The starting design was a 71-residue minibinder set against the MTTase N-terminal domain of tRNA-2-methylthio-N(6)-dimethylallyladenosine synthase from Geobacillus thermodenitrificans. All structures and outcomes here were computed rather than measured, with each effect reflecting how a modelled interface was rated.

Target sequence: RKFYIRTYGCQMNEHDTEVMAGIFMALGYEPTDRPEDANVILLNTCAIRENAENKVFGELGYLKPLKTTNPDLLLGVCGCMSQEEAVVNKILKQYQYVDLIFGTHNIHRLPYILHEAYM

Starting binder sequence: MKFYEIKITEEGDYWIYRVKAYSKSEKDAEEIMILLYELVLEFKKKGLVKDYIITKLPKKGEVVADILIKQ

Backbone model:
Amino acid sequence: RKFYIRTYGCQMNEHDTEVMAGIFMALGYEPTDRPEDANVILLNTCAIRENAENKVFGELGYLKPLKTTNPDLLLGVCGCMSQEEAVVNKILKQYQYVDLIFGTHNIHRLPYILHEAYM
Amino acid sequence: MKFYEIKITEEGDYWIYRVKAYSKSEKDAEEIMILLYELVLEFKKKGLVKDYIITKLPKKGEVVADILIKQ
């Protein structure tokens, strides 16, 4: 299985991306830079700059066709946007193909999430 | 009415409230995910929530919320 993590923000959340990538590789996943090849796609978000939210929503729109062509795709949003009520409500109502939403204090539970999804 | 289960476990300094709901379709799962997020918000209003996970598991017909509660 392959994973793709897109990081939105500054250097503050790149550490979390490195930790998550390490967890994936420890589980036998391979990184990819092509979202169409991924079994798991995570958008790692940060409360950072103007238009950062719009970039994430644009990426979610770009990824929507991949949910159709790859029915086993797990698409998740994590990081600071997962803590913003208005943002999460928009995702759940307008981007309903998102399968997974979690906060950064739960990165260590990623192996559990992957086991439940694929096992 | 929706069918669900609750399991409470302890992890470190936190309780984990797992709410597992069963879905009949992908559209049903989408609606359940909204309801489980509303539940997370109710816990957050009480100041108890450290963090949360909500996951749709379509192969199992399940939607799961894990809510990390301060002890």

The binder's third strand ran along the edge of a target strand, with binder Tyr52, Ile54 and Lys56 making backbone hydrogen bonds to target Gly103, Ile101 and Asp99, respectively. On one side of this pairing, the binder's first helix laid Met33, Ile34 and Tyr37 against target Leu92. On the other, binder Ile53 met target Phe102 and Ile113, while binder Glu11 and Asp66 formed salt bridges with target Arg109. Each mutant was built on and compared with the template, meaning the best design up to that point.

Changing Lys56 to Ile, in the third strand, was predicted to diminish binding severely. Besides pairing with and resting against target Asp99, the lysine had donated hydrogen bonds to the backbone of target Gln96 and Val98. Isoleucine has no side-chain amine to offer those carbonyls, which may explain the loss, though the mutant could not be placed reliably on the target.

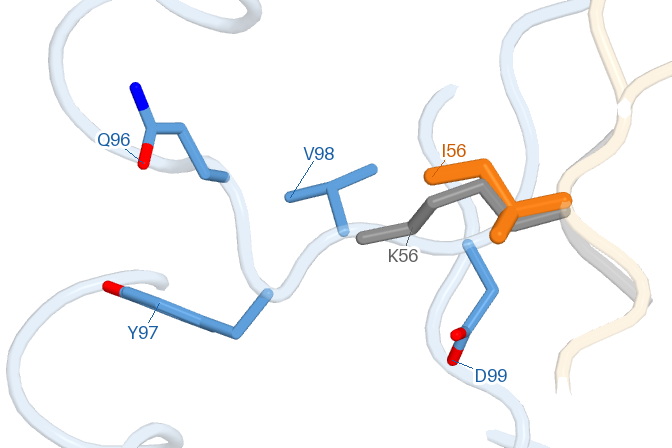
Lys56 to Ile beside target Gln96, Val98 and Asp99, with the old side chain in gray, the new one in orange and the target's residues in blue. Here and below, any dashes link polar atoms that lie close in one sampled model; only those that persist from model to model count as bonds in the text.

Met33 to Val, in the first helix, gave a poorer predicted binder. Methionine had reached target Leu92, Leu100 and Ile101, whereas valine touched only Leu92. The neighbouring binder Ile34 also shifted from target Leu92 to Lys93. Valine was probably too short to span the gap between the binder's helix and the target's strand.

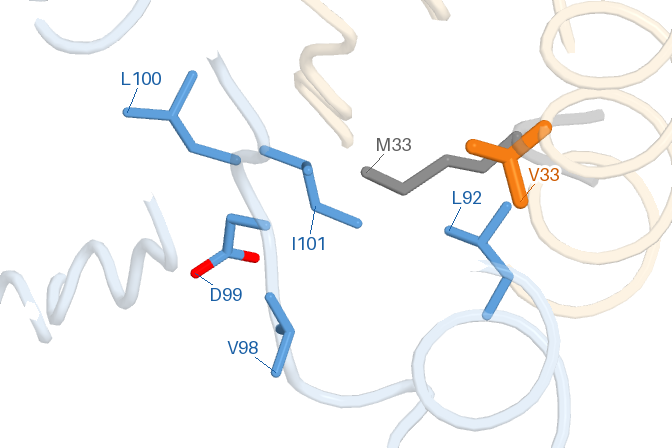
Met33 to Val, with target Leu92, Leu100 and Ile101.

Lys50 to Gln, in the third strand, left predicted binding about the same. Both side chains lay against target His105, and glutamine added a hydrogen bond to it. A new hydrogen bond often gains little when its partners could otherwise bond to water, and that may have applied here. The template kept its lysine.

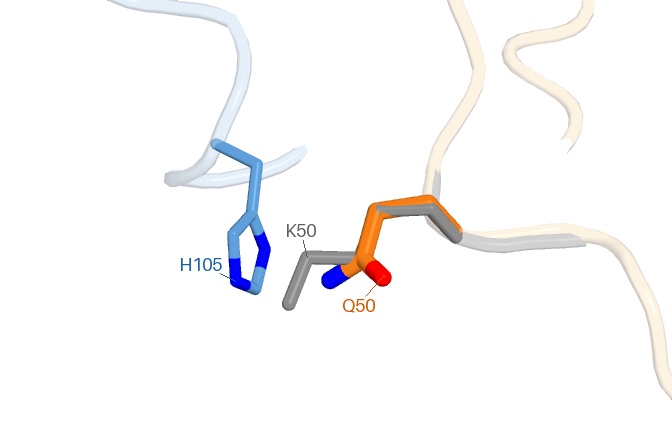
Lys50 to Gln next to target His105.

With Tyr52 to Phe, the mutant was expected to bind much as the template did. Removing the hydroxyl cost a hydrogen bond to the backbone of target Ser82, but the ring still rested on Ser82 and Ile101, and the main chain still bonded to target Gly103 and Asn106. The hydroxyl therefore seemed dispensable, although the change was not adopted.

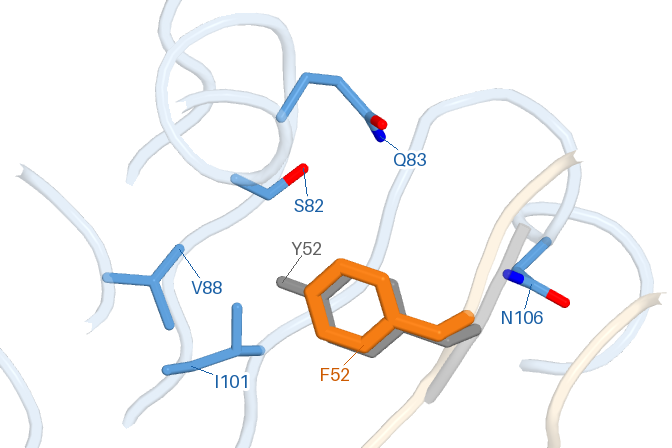
Tyr52 to Phe among target Ser82, Ile101 and Asn106.

Ile54 to Trp, in the middle of the third strand, produced a far poorer predicted binder. The backbone bond to target Ile101 survived, and the indole gained contact with target Val88 and Ile101. Around it, however, binder Met33 lost target Ile101, binder Tyr37 lost target Asn89, and binder Tyr52 no longer rested on target Ser82. The large ring appears to have made room for itself at its neighbours' expense.

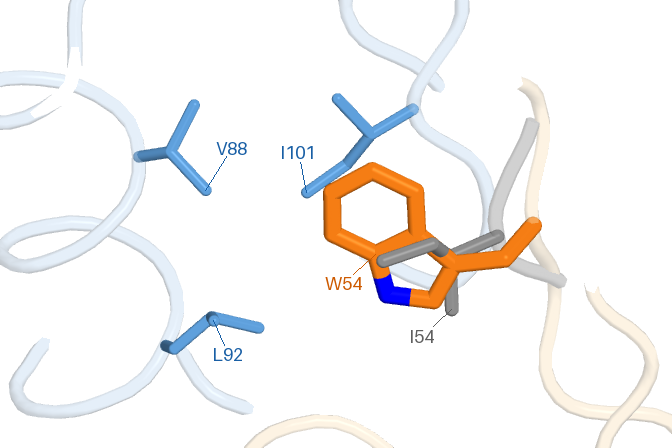
Ile54 to Trp, with target Val88, Leu92 and Ile101.

Changing Glu30 to Gln in the first helix had no appreciable effect on predicted binding. Glutamine stayed against target Gln96 and added a hydrogen bond to the backbone of target Leu92, while binder Tyr37 lost touch with target Asn89. The negative charge seemed to matter little here, and the template was left as it was.

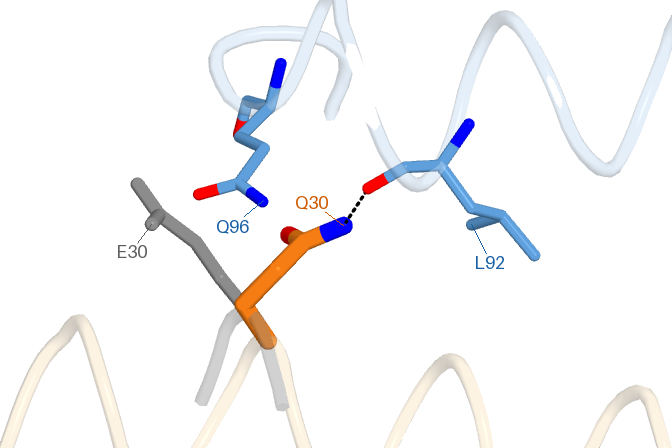
Glu30 to Gln near target Leu92 and Gln96.

The mutant carrying Arg18 to Pro, in the second strand, was expected to be a much weaker binder. Arginine had lain against target Tyr112 and hydrogen-bonded to it, despite the nearby positive charge of target Arg109. No dependable model of the mutant complex emerged. Proline cannot reproduce those interactions, and because it lacks a backbone NH it may also have disturbed the binder's own sheet.

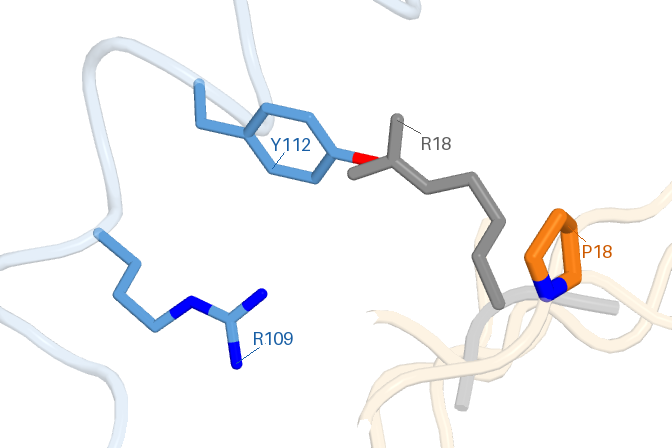
Arg18 to Pro, with target Arg109 and Tyr112.

Met33 to Trp was predicted to diminish binding sharply. Tryptophan retained target Leu92 and Ile101, exchanged Leu100 for Val98 and Asp99, and hydrogen-bonded to the Asp99 backbone. Contacts shifted along the helix as well: binder Tyr37 left target Asn89 for Ile101, binder Glu30 lost target Gln96, and binder Leu41 lost target Glu85. The extra bulk plausibly changed how the helix sat. Together with the valine result, this suggested a site suited to a long but slender side chain.

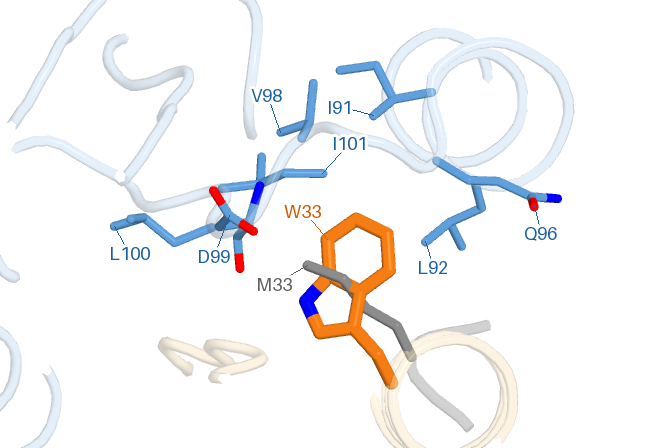
Met33 to Trp among target Leu92, Val98, Asp99 and Ile101.

Ile53 to Leu, in the third strand, was predicted to boost binding. Leucine kept the contacts with target Phe102, Asn106 and Ile113, but traded target Arg109 for Leu100. Binder Thr55 gained a hydrogen bond to the backbone of target Asp99, while binder Met33 lost target Ile101 and binder Lys60 lost its bond to the backbone of target Glu116. Moving the branch point one carbon outward may have fitted the side chain better to this hydrophobic patch. The mutant became the template, and Leu53 was carried forward.

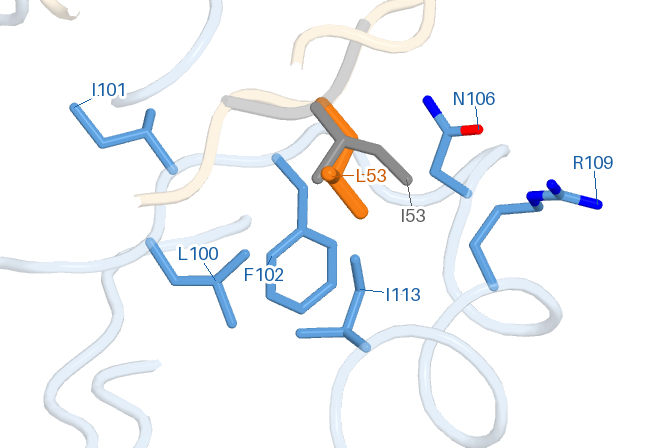
Ile53 to Leu, with target Leu100, Phe102, Arg109 and Ile113.

On this template, Ile54 to Val made neither a better nor a poorer predicted binder. The backbone bond to target Ile101 held. Binder Met33 picked up target Asp99, Leu100 and Ile101, while binder Leu53 lost target Asn106 and binder Lys56 no longer leaned on target Asp99. A slightly smaller aliphatic residue was apparently accommodated by local repacking, and Ile54 stayed.

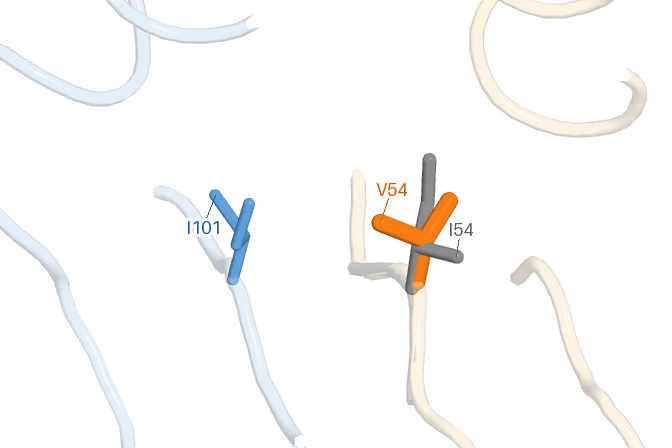
Ile54 to Val beside target Ile101.

Tyr52 to Met left the expected binding strength essentially unchanged. The ring's contacts with target Ser82 and Ile101 disappeared, along with the hydroxyl's hydrogen bond and the bond from binder Lys44 to target Gln83. The main-chain bonds to target Gly103 and Asn106 persisted, as they had with phenylalanine, so this position probably contributed mostly through its backbone. The template retained tyrosine.

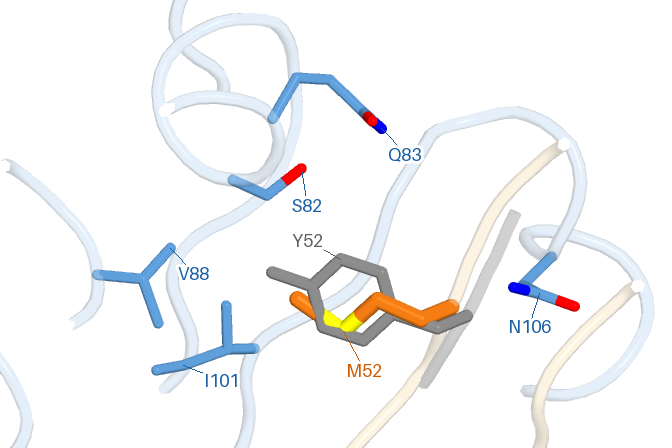
Tyr52 to Met, with target Ser82, Gln83, Ile101 and Asn106.

Ile54 to Glu was expected to make a far weaker binder. Isoleucine had paired with target Ile101, but the mutant's position on the target was too uncertain to read contacts from. A likely cause was the cost of stripping water from a carboxylate in largely nonpolar surroundings. Across its variants, position 54 seemed to need both hydrophobic character and modest size.

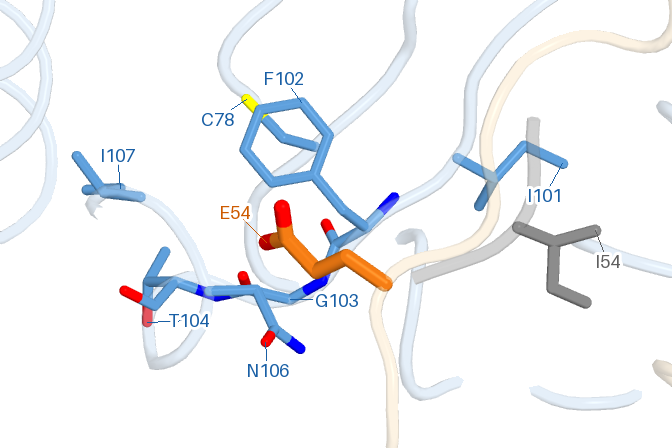
Ile54 to Glu laid onto the template's pose, with target Ile101, Phe102 and Gly103.

Changing Thr55 to Arg, in the third strand, yielded a better predicted binder. Threonine had touched target Leu100 and Ile113 and hydrogen-bonded to the backbone of target Asp99. Of these, arginine kept only Leu100, but it reached target Glu116 to form a salt bridge. Nearby, binder Ile54 settled against target Leu92 and Ile101, although binder Leu53 lost target Leu100 and Asn106. Arginine probably suited the spot because its aliphatic stem could cover a nonpolar residue while its charged tip met an acid beyond. This mutant, with both Leu53 and Arg55, became the template.

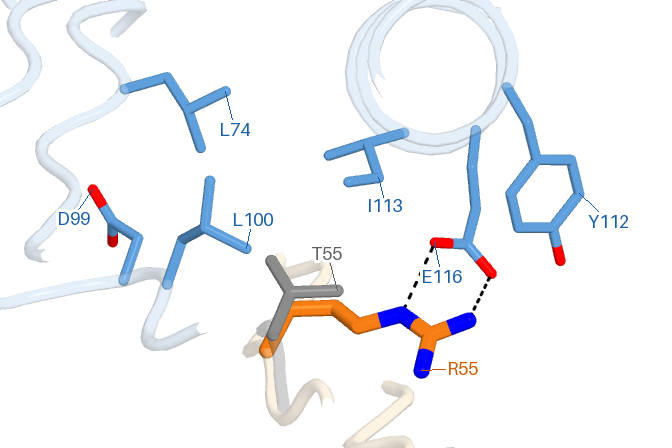
Thr55 to Arg, with target Asp99, Leu100, Ile113 and Glu116.

Tyr14 to Ser, in the second strand, made no real difference to predicted binding. Tyrosine had only grazed target His105, and serine had no persistent contact with the target. There was presumably little to lose at the fringe of the interface, and the change was not kept.

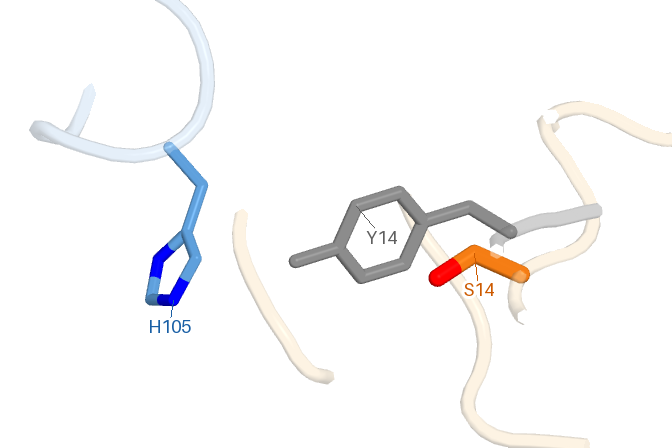
Tyr14 to Ser near target His105.

After Leu41 to Tyr, in the first helix, the design was expected to bind about as well as before. Either side chain rested on target Glu85. Elsewhere, binder Ile34 gained target Lys93, and binder Glu11 lost its salt bridge to target Arg109. The site seemed to have room for a ring without rewarding it, so Leu41 remained.

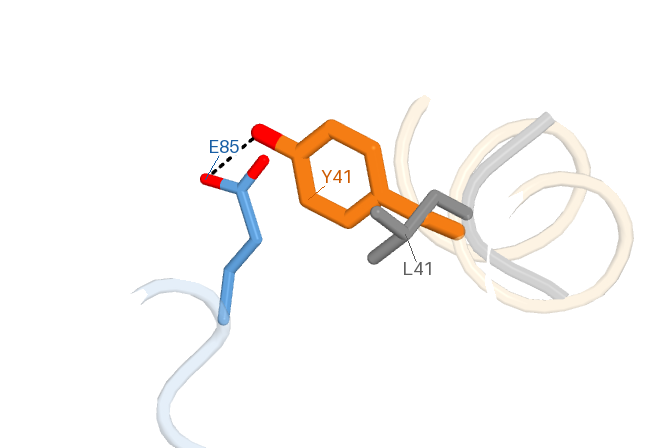
Leu41 to Tyr beside target Glu85.

Glu30 to Phe gave a predicted binder on a par with the template. The ring lay against target Gln96, as glutamate had. Contacts gained farther away, including a salt bridge from binder Arg18 to target Glu116, brought no net benefit, for reasons the structure did not reveal. Position 30 had thus accepted an acid, an amide and an aromatic ring, and glutamate was retained.

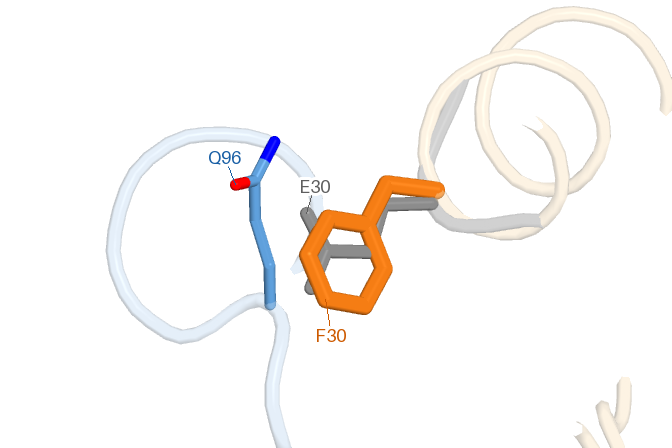
Glu30 to Phe next to target Gln96.

Arg18 to Tyr was predicted to diminish binding greatly. Where arginine had pressed against target Tyr112 and hydrogen-bonded to it, tyrosine only brushed target Tyr112 and Glu116. Binder Lys44 also lost its hydrogen bond to target Gln83. Tyrosine is normally comfortable in a strand, so the simplest explanation covering both this mutant and the proline one was the loss of arginine's own interactions.

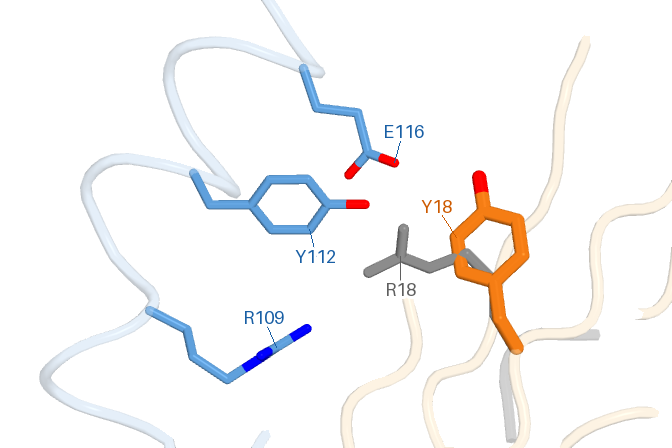
Arg18 to Tyr, with target Arg109, Tyr112 and Glu116.

The best design overall combined Ile53 to Leu with Thr55 to Arg. It was expected to be a stronger binder than the starting design, and its interface was modelled with confidence.

Final binder sequence: MKFYEIKITEEGDYWIYRVKAYSKSEKDAEEIMILLYELVLEFKKKGLVKDYLIRKLPKKGEVVADILIKQ

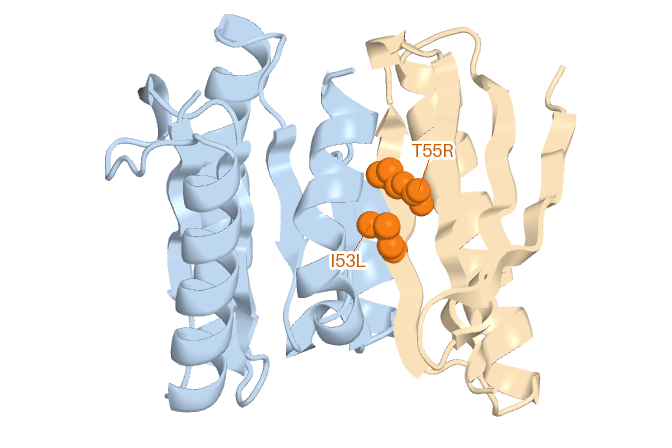
The whole final complex, with the target in pale blue, the binder in pale orange, and binder Leu53 and Arg55 as orange spheres.

For this target, the predictions favored a binder strand paired along target Asp99 to Gly103, with well-fitted side chains on both faces. On one face, they preferred leucine at binder position 53 against target Phe102 and Ile113, and arginine at binder position 55 lying across target Leu100 toward Glu116. On the other, they favored a compact aliphatic residue, isoleucine or valine, at binder position 54, with the flexible binder Met33 against target Leu92. Binder Lys56, bonding to the target backbone at Gln96, and binder Arg18, against target Tyr112, both appeared important to keep.

Binder positions 14, 30, 41, 50 and 52 tolerated the changes tried without gaining from them. What the predictions disfavored was a bulky ring at binder position 33 or 54, a short branched residue at 33, a negative charge at 54, and the replacement of the long, basic hydrogen-bond donors at 18 and 56 with side chains unable to make the same bonds.